Designing a minibinder for a DUF4232 protein

The binder covers a patch of strands and adjoining loops on the DUF4232 domain-containing protein from Amycolatopsis panacis, a surface that mixes hydrophobic side chains with polar groups and exposed backbone. Every structure here is modelled, and every verdict on binding is a prediction drawn from those models, not a measurement.

Target sequence: MNPPRCEFSEMTLSYVLSTDPDPLQPSPSEGELARCDLRLTVTNPTSAPVYCTGISILLPVGPLGVQLATTGLGITGVAAPATWTVAAPQEDVLIIVPQDGAARFTENPHGNRETVTPALTVWLRQIRVNRRVGSADVIIRETVSATTHGPWTENSGTCEVTKFSARAATTS

The starting binder is a helical protein of 71 residues: MKSLIAEFVRRFVSFVQYRRLSEREIREKARKARKEVEEELRKDGIDTDRLEQQMDAVADQFVRFVRLRRR

Computed backbone of the complex, before any changes:
């Protein structure tokens, strides 16, 4: 397992971001950009139920700076279970909301590797990675509560994604 | 009618998608989407009070991302 580095200090839920391919490499040419997928797995690492009204993702995509991709157009988001709706109001923003106001995340203190299916999995597909080597942050926000009716707490965290040069991987 | 919040999100996204909007304009579109959904569901007798907080939270999260991206 090679999970990207995530900062959870202010988050209630646990997030694991993985890439396909792993590791990511920059595209070899501007004429044909390689594609990648991201998968975000969300679980409740606490010993009590957590209720969530939504999760939002800001992807490091767009025309500026060192980024994962120069455009986010064409990225498709799919969530499981299908009781979650994924919407993309901007090329770099995804909003993921449960169908019935709040979703219950069953306690999973063993992380996301228990026999129970993760409460939420999000796939972000068809990301056309650019030629930049280096790291960029995926910003995640959650709105959560200990109860179905609040009070609601908004938390933010980051997961780092990195593209590696093939030549760097062979350095001795 | 399966989910009020999913319907709100679909309408909200349709109003803001691929646009460069100010925070005030985004909140205006959220209010519009909320009114449309509430009007449809009030005809069905559904209580929308709890879901208003969720709708506001969705709009607030989007506004926060717009702020972060500007920085």
């Amino acid at each position: 397992m090679n999970p990207p580095r995530c900062e959870f200090s202010e988050m209630t839920l646990s997030y694991v971001l993985s890439t396909d391919p792993d590791p990511l490499q920059p595209s070899p040419s501007e004429g044909e950009l390689a594609r990648c997928d991201l998968r975000l797995t969300v679980t409740n690492p606490t010993s009590a139920p957590v209720y969530c009204t939504g999760i939002s993702i800001l992807l490091p995509v767009g025309p500026l700076g060192v980024q994962l991709a120069t455009t986010g157009l064409g990225i498709t988001g799919v969530a499981a279970p299908a009781t979650w709706t994924v919407a993309a109001p901007q090329e770099d923003v995804l909003i993921i909301v449960p169908q019935d106001g709040a979703a219950r995340f069953t306690e999973n203190p063993h992380g996301n590797r228990e026999t129970v299916t993760p409460a939420l999995t999000v796939w972000l597909r068809q990301i056309r990675v650019n030629r930049r080597v280096g790291s960029a942050d995926v910003i995640i926000r959650e709105t959560v509560s200990a109860t179905t009716h609040g009070p609601w707490t908004e938390n933010s965290g980051t997961c780092e994604v990195t593209k590696f040069s093939a030549r760097a991987a062979t350095t001795s | 009618m399966k989910s009020l919040i999913a319907e709100f999100v679909r309408r909200f996204v349709s109003f803001v998608q691929y646009r460069r909007l100010s925070e005030r304009e985004i909140r205006e579109k959220a209010r519009k989407a909320r009114k449309e959904v509430e009007e449809e569901l009030r005809k069905d007798g559904i209580d929308t009070d709890r879901l208003e907080q969720q709708m506001d939270a969705v709009a607030d999260q989007f506004v926060r991302f717009v702020r972060l991206r500007r920085r």

Substitutions always refer to the binder. Each mutant is made from, and compared with, the best design so far, initially this starting binder.

1. Q: In the binder's third helix, Q61 hydrogen-bonds to target R141 and T143, and F65 rests against target S56, I57, L58, V93, I139 and R141. What does Q61Y/F65D do? A: It is predicted to bind worse and is dropped. No reliable complex emerges, but placing a charge in the largely hydrophobic site of F65 is plausibly costly.

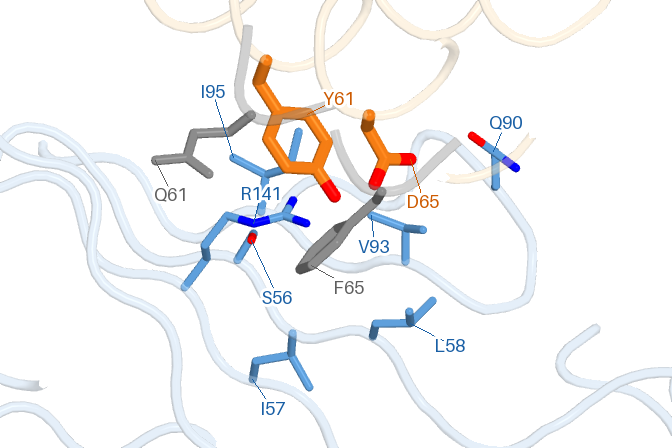
Q61Y/F65D near target S56, L58, V93 and R141, with old side chains gray, new ones orange and target residues blue. Each close-up shows one of several predicted models, with close polar atoms joined by dashes; the description keeps to bonds found in a majority of the models.

2. Q: Binder loop residue Q17 touches target P89 and hydrogen-bonds to the backbone of target A88. How does Q17L/F65M fare, which also replaces the ring lying on the strands? A: It underperforms in silico and is discarded. Its placement is uncertain, though leucine cannot form a side-chain hydrogen bond and flexible methionine may fit poorly.

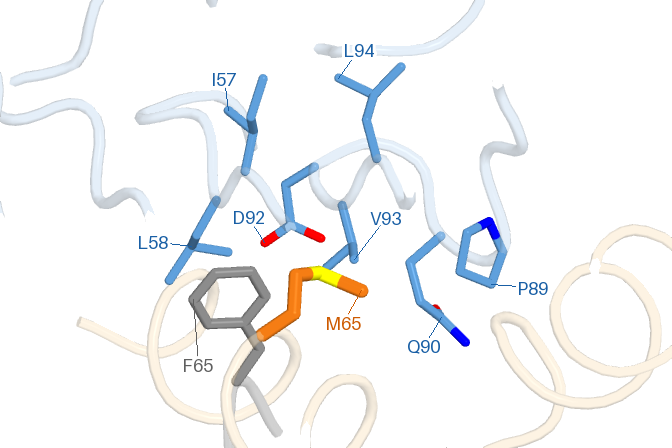
F65M overlaid on the earlier pose, near target I57, L58 and V93.

3. Q: In the third helix, A57 only grazes target T53 and T143, while F62 packs against target P89, Q90 and V93. What follows from A57N/F62Y? A: Affinity is expected to be greatly enhanced, and both substitutions are kept. N57 hydrogen-bonds to target T53 and leans on T143, while Y62 preserves the ring's packing and hydrogen-bonds to target Q90. Both probably satisfy nearby polar groups, though their shares cannot be separated.

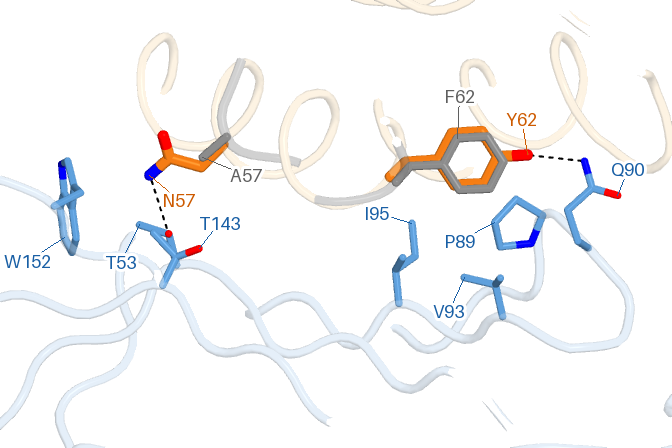
A57N/F62Y near target T53, P89, Q90, V93 and T143.

4. Q: I5, in the binder's first helix, touches target V97 and Q99. Binder Q54 hydrogen-bonds to the backbone of target T53, P98 and G101. What about I5V/Q54K? A: The pair is predicted to be severely damaging, and no dependable pose is found. Lysine probably cannot reproduce the bonds made by glutamine's amide, and valine has less reach than isoleucine.

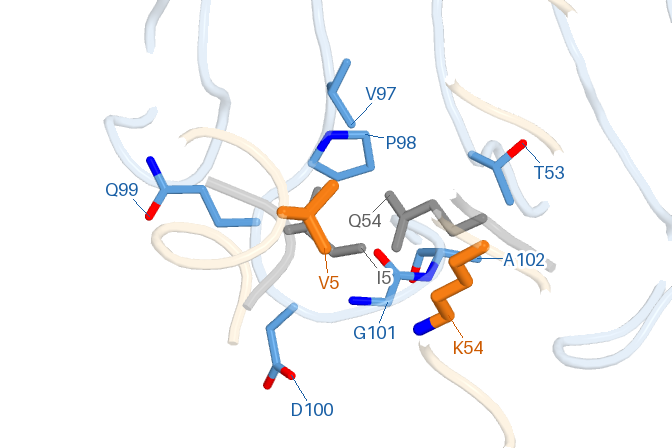
I5V/Q54K overlaid on the earlier pose, near target T53, V97, P98, Q99 and G101.

5. Q: Along the first helix, A6 meets target Q99, and V13 meets target A87 and P89. How does A6S/V13P compare? A: It is predicted to bind far worse, with no clear docking arrangement. Proline lacks the backbone NH that a helix needs, making it the likelier culprit.

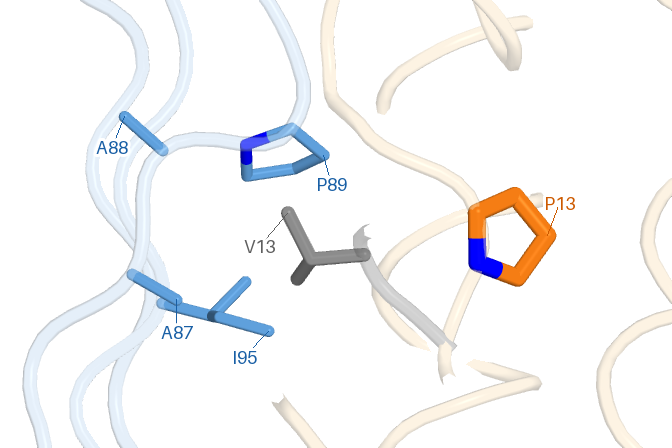
V13P overlaid on the earlier pose, near target A87, A88 and P89.

6. Q: Binder N57 hydrogen-bonds to target T53, and binder Y62 contacts target P89, Q90 and V93. What happens with N57A/Y62V? A: This is computed to be highly unfavorable, and the binder cannot be placed reliably. Both side chains lose their hydrogen-bonding groups, and valine probably leaves much of the ring's space empty.

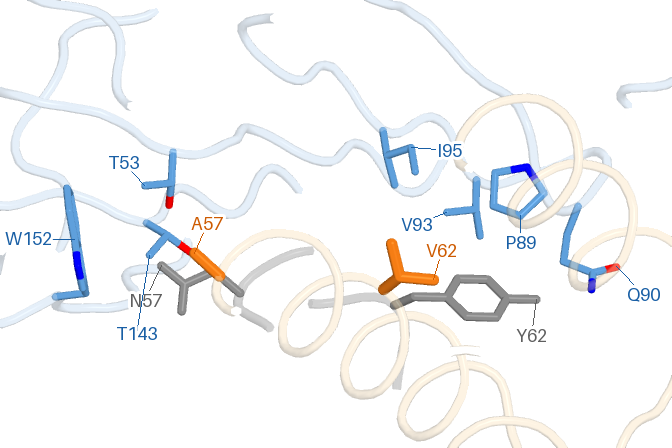
N57A/Y62V overlaid on the earlier pose, near target T53, P89, Q90 and V93.

7. Q: Binder Q53 lies against target W152, next to binder Q54 and its bonds to the target backbone. What is the effect of Q53M/Q54M? A: It is expected to reduce affinity sharply. The modelled complex is unreliable, but methionine resembles glutamine in length and lacks its amide, which suggests that polar bonding matters here.

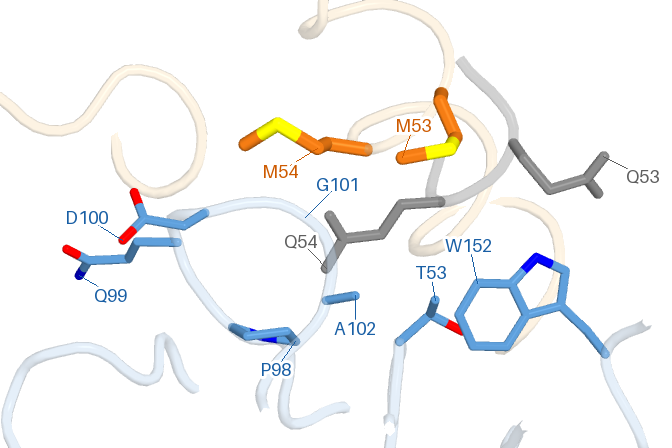
Q53M/Q54M near target T53, P98, G101 and W152.

8. Q: K2, at the start of the binder, makes no lasting target contact, while F65 spreads over the strands around target L58. How does K2R/F65I do? A: It outperforms by a wide margin in silico and becomes the best design so far. R2 also makes no lasting contact, and I65 touches only target S56, L58 and R141. Binder Q61 now meets target I55, and binder R69 meets target V93. A more compact hydrophobic side chain may let the helix settle, although K2R could contribute.

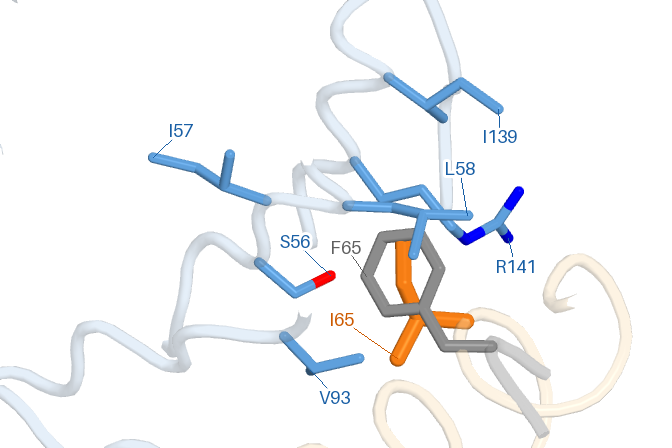
F65I near target S56, L58, V93, I139 and R141.

9. Q: Binder V58 rests on target V97. Binder Q61 packs against target I55 and S56 and hydrogen-bonds to T143 and the G54 backbone. Where does V58I/Q61H lead? A: It is predicted to bind much worse and is set aside. I58 still meets target V97, and H61 bonds to target S56 and T143, but the G54 bond is gone. Binder S3, A6 and V9 lose their contacts with target Q99 or V97, so the added bulk may shift the binder.

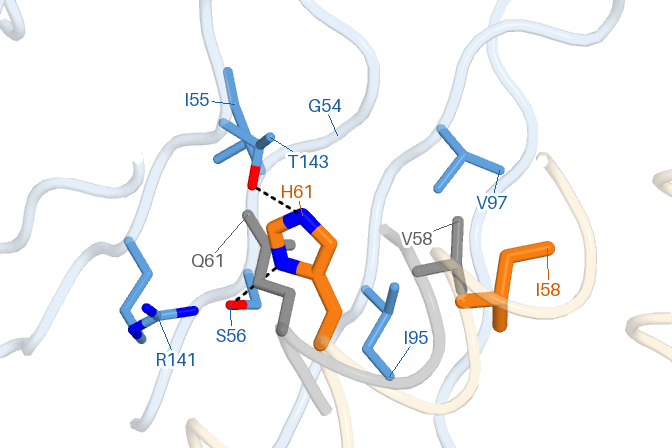
V58I/Q61H near target G54, S56, V97 and T143.

10. Q: Late in the third helix, L68 packs against target I139. What comes of V58I/L68D, which also alters the contact with target V97? A: The combination is computed to be strongly unfavorable. I58 stays on V97, and D68 forms a salt bridge with target R141. That charge pair apparently cannot repay the lost packing on I139 and the lost bond between binder N57 and target T53.

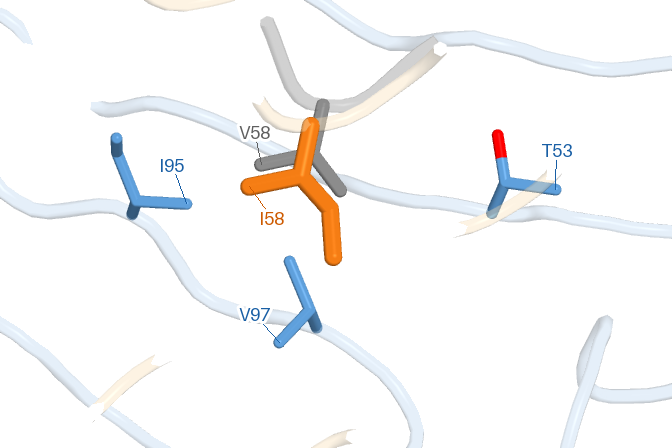
V58I near target T53, I95 and V97.

11. Q: Binder I5 touches target Q99, and binder I65 touches target S56, L58 and R141. How does I5S/I65V turn out? A: It underperforms badly in silico. V65 keeps the same partners and S5 bonds to the target Q99 backbone, but binder S3 loses its own bond there, and binder V9 leaves target V97. The smaller side chains may fill the interface less well.

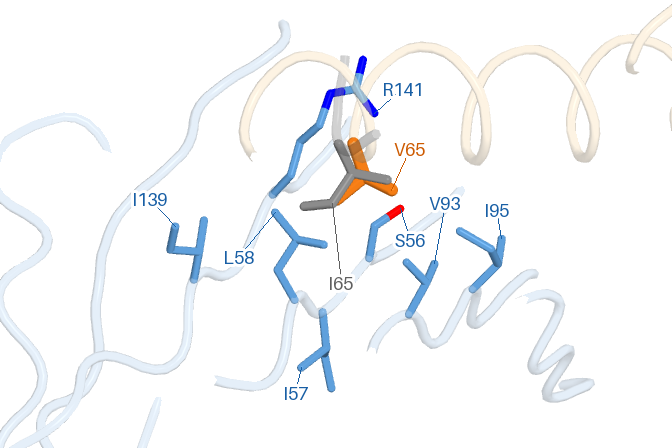
I65V near target S56, L58 and R141.

12. Q: Binder D60 sits near the like-charged target E154, beside binder Q61 and its bonds to target G54 and T143. What does D60H/Q61H bring? A: A large drop in affinity is predicted. H60 hydrogen-bonds to target E154 and H61 to target S56 and T143, but binder Q54 loses its bonds to target P98 and G101. Q61H is common to this mutant and mutant 9, hinting that a ring fits poorly there.

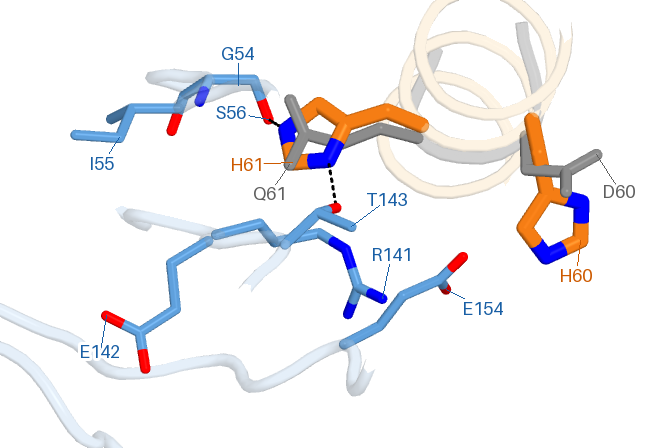
D60H/Q61H near target G54, S56, T143 and E154.

13. Q: Binder loop residue Y18 packs against target L73, P89 and Q90 and shares a backbone hydrogen bond with P89. Binder Q54 bonds to the backbone of target T53, P98 and G101. What about Y18S/Q54H? A: It is predicted to be damaging. S18 retains the backbone bond without the packing, and H54 holds on to G101 alone. Either loss could explain the result.

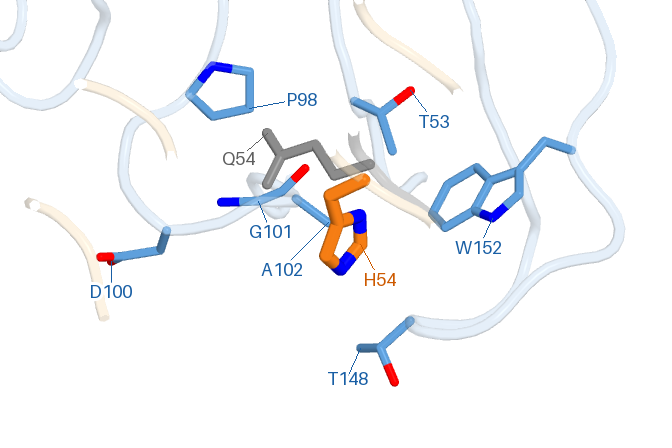
Q54H near target T53, P98 and G101.

14. Q: How does Y18G/Q61F fare, replacing the tyrosine on target P89 and the glutamine bonded to target G54 and T143? A: It is expected to bind far worse. G18 hardly reaches target P89 and Q90 and may loosen the loop. F61 packs against target G54, I55, S56 and I95 but makes no hydrogen bonds, probably a poor exchange.

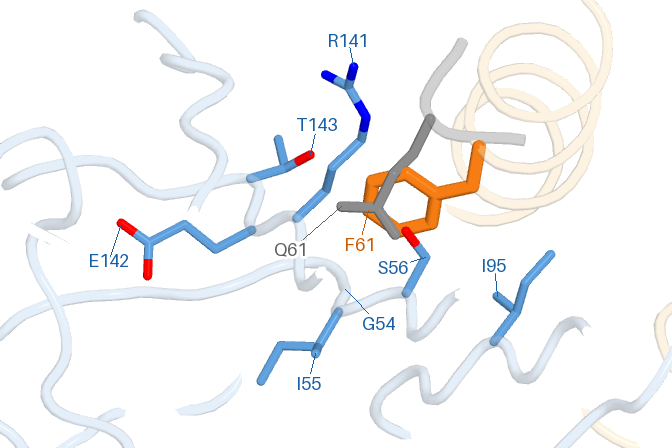
Q61F near target G54, I55, S56, I95 and T143.

15. Q: Binder V58 touches target V97, and binder D60 lies near target E154. What happens when V58I/D60H are combined? A: They are predicted to be tolerated, with essentially no change, and are not kept. I58 stays on V97 and H60 bonds to E154, perhaps offsetting bonds lost by binder Q54 and Q61. This points to Q61H and L68D as the likelier liabilities in mutants 9, 10 and 12.

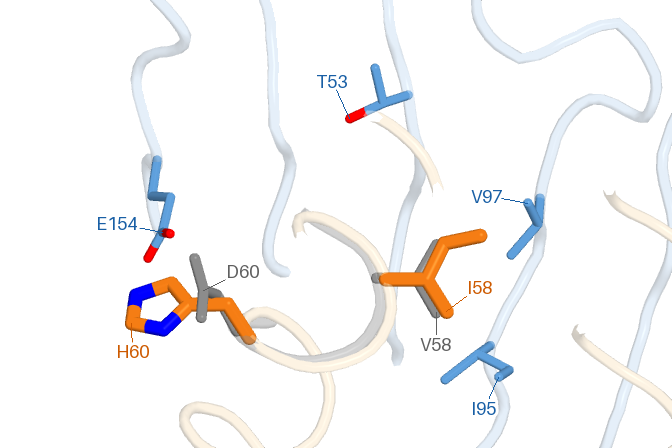
V58I/D60H near target V97 and E154.

16. Q: Binder V13 lies on target A87 and P89, and binder Q53 on target W152. What is the result of V13I/Q53N? A: It is computed to be unfavorable. I13 keeps the same partners, but the shorter N53 no longer reaches W152. Binder S3 and A6 also lose contacts with target Q99, perhaps because isoleucine nudges the first helix.

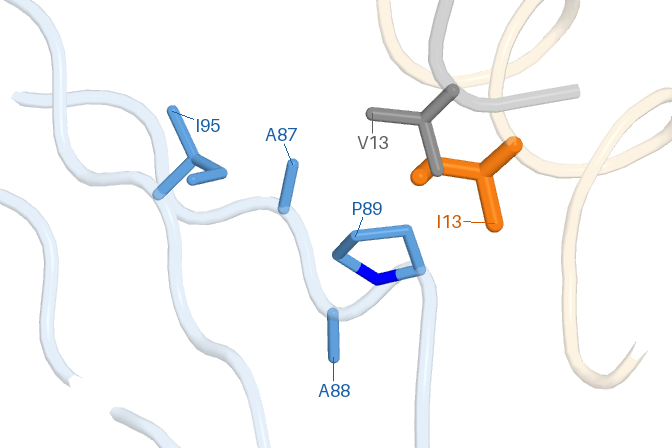
V13I near target A87, A88 and P89.

The best design overall is mutant 8, which carries K2R/A57N/F62Y/F65I and is predicted to bind far better than the starting binder, in a confidently modelled complex.

Final sequence: MRSLIAEFVRRFVSFVQYRRLSEREIREKARKARKEVEEELRKDGIDTDRLEQQMDNVADQYVRIVRLRRR

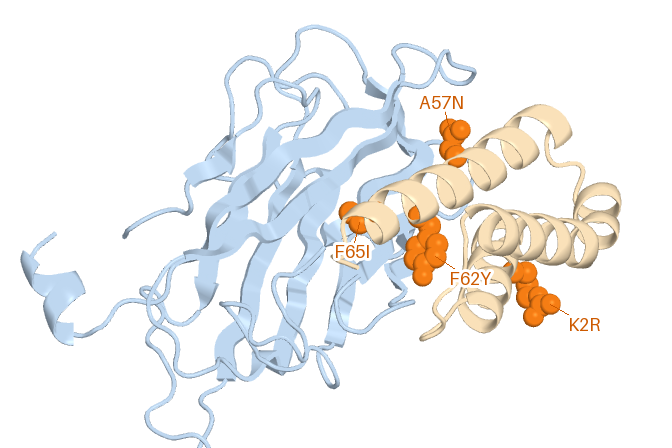
The whole final complex, with the target pale blue, the binder pale orange and side chains that differ from the start as orange spheres.

Substitutions came in pairs, so preferences at single positions are inferences. The predictions favor a third helix with amides along the target's polar strand positions and exposed backbone: binder Q54 for target T53, P98 and G101, binder N57 for target T53, and binder Q61 for target G54 and T143. Binder Q53 adds the reach to meet target W152.

Further along, they favor tyrosine at binder position 62 against target P89, Q90 and V93, isoleucine at 65 against target L58, and leucine at 68 against target I139. The binder's loop appears best with Q17 and Y18 beside target P89, and its first helix with I5, A6, V9 and V13 lying across target Q99, V97 and A87.

The predictions disfavor rings at binder position 61, loss of the amide at 54, aspartate at 65 or 68, proline at 13, and smaller side chains at 5, 18 or 62. A new hydrogen bond or salt bridge is no assurance of better predicted binding when existing contacts are lost with it.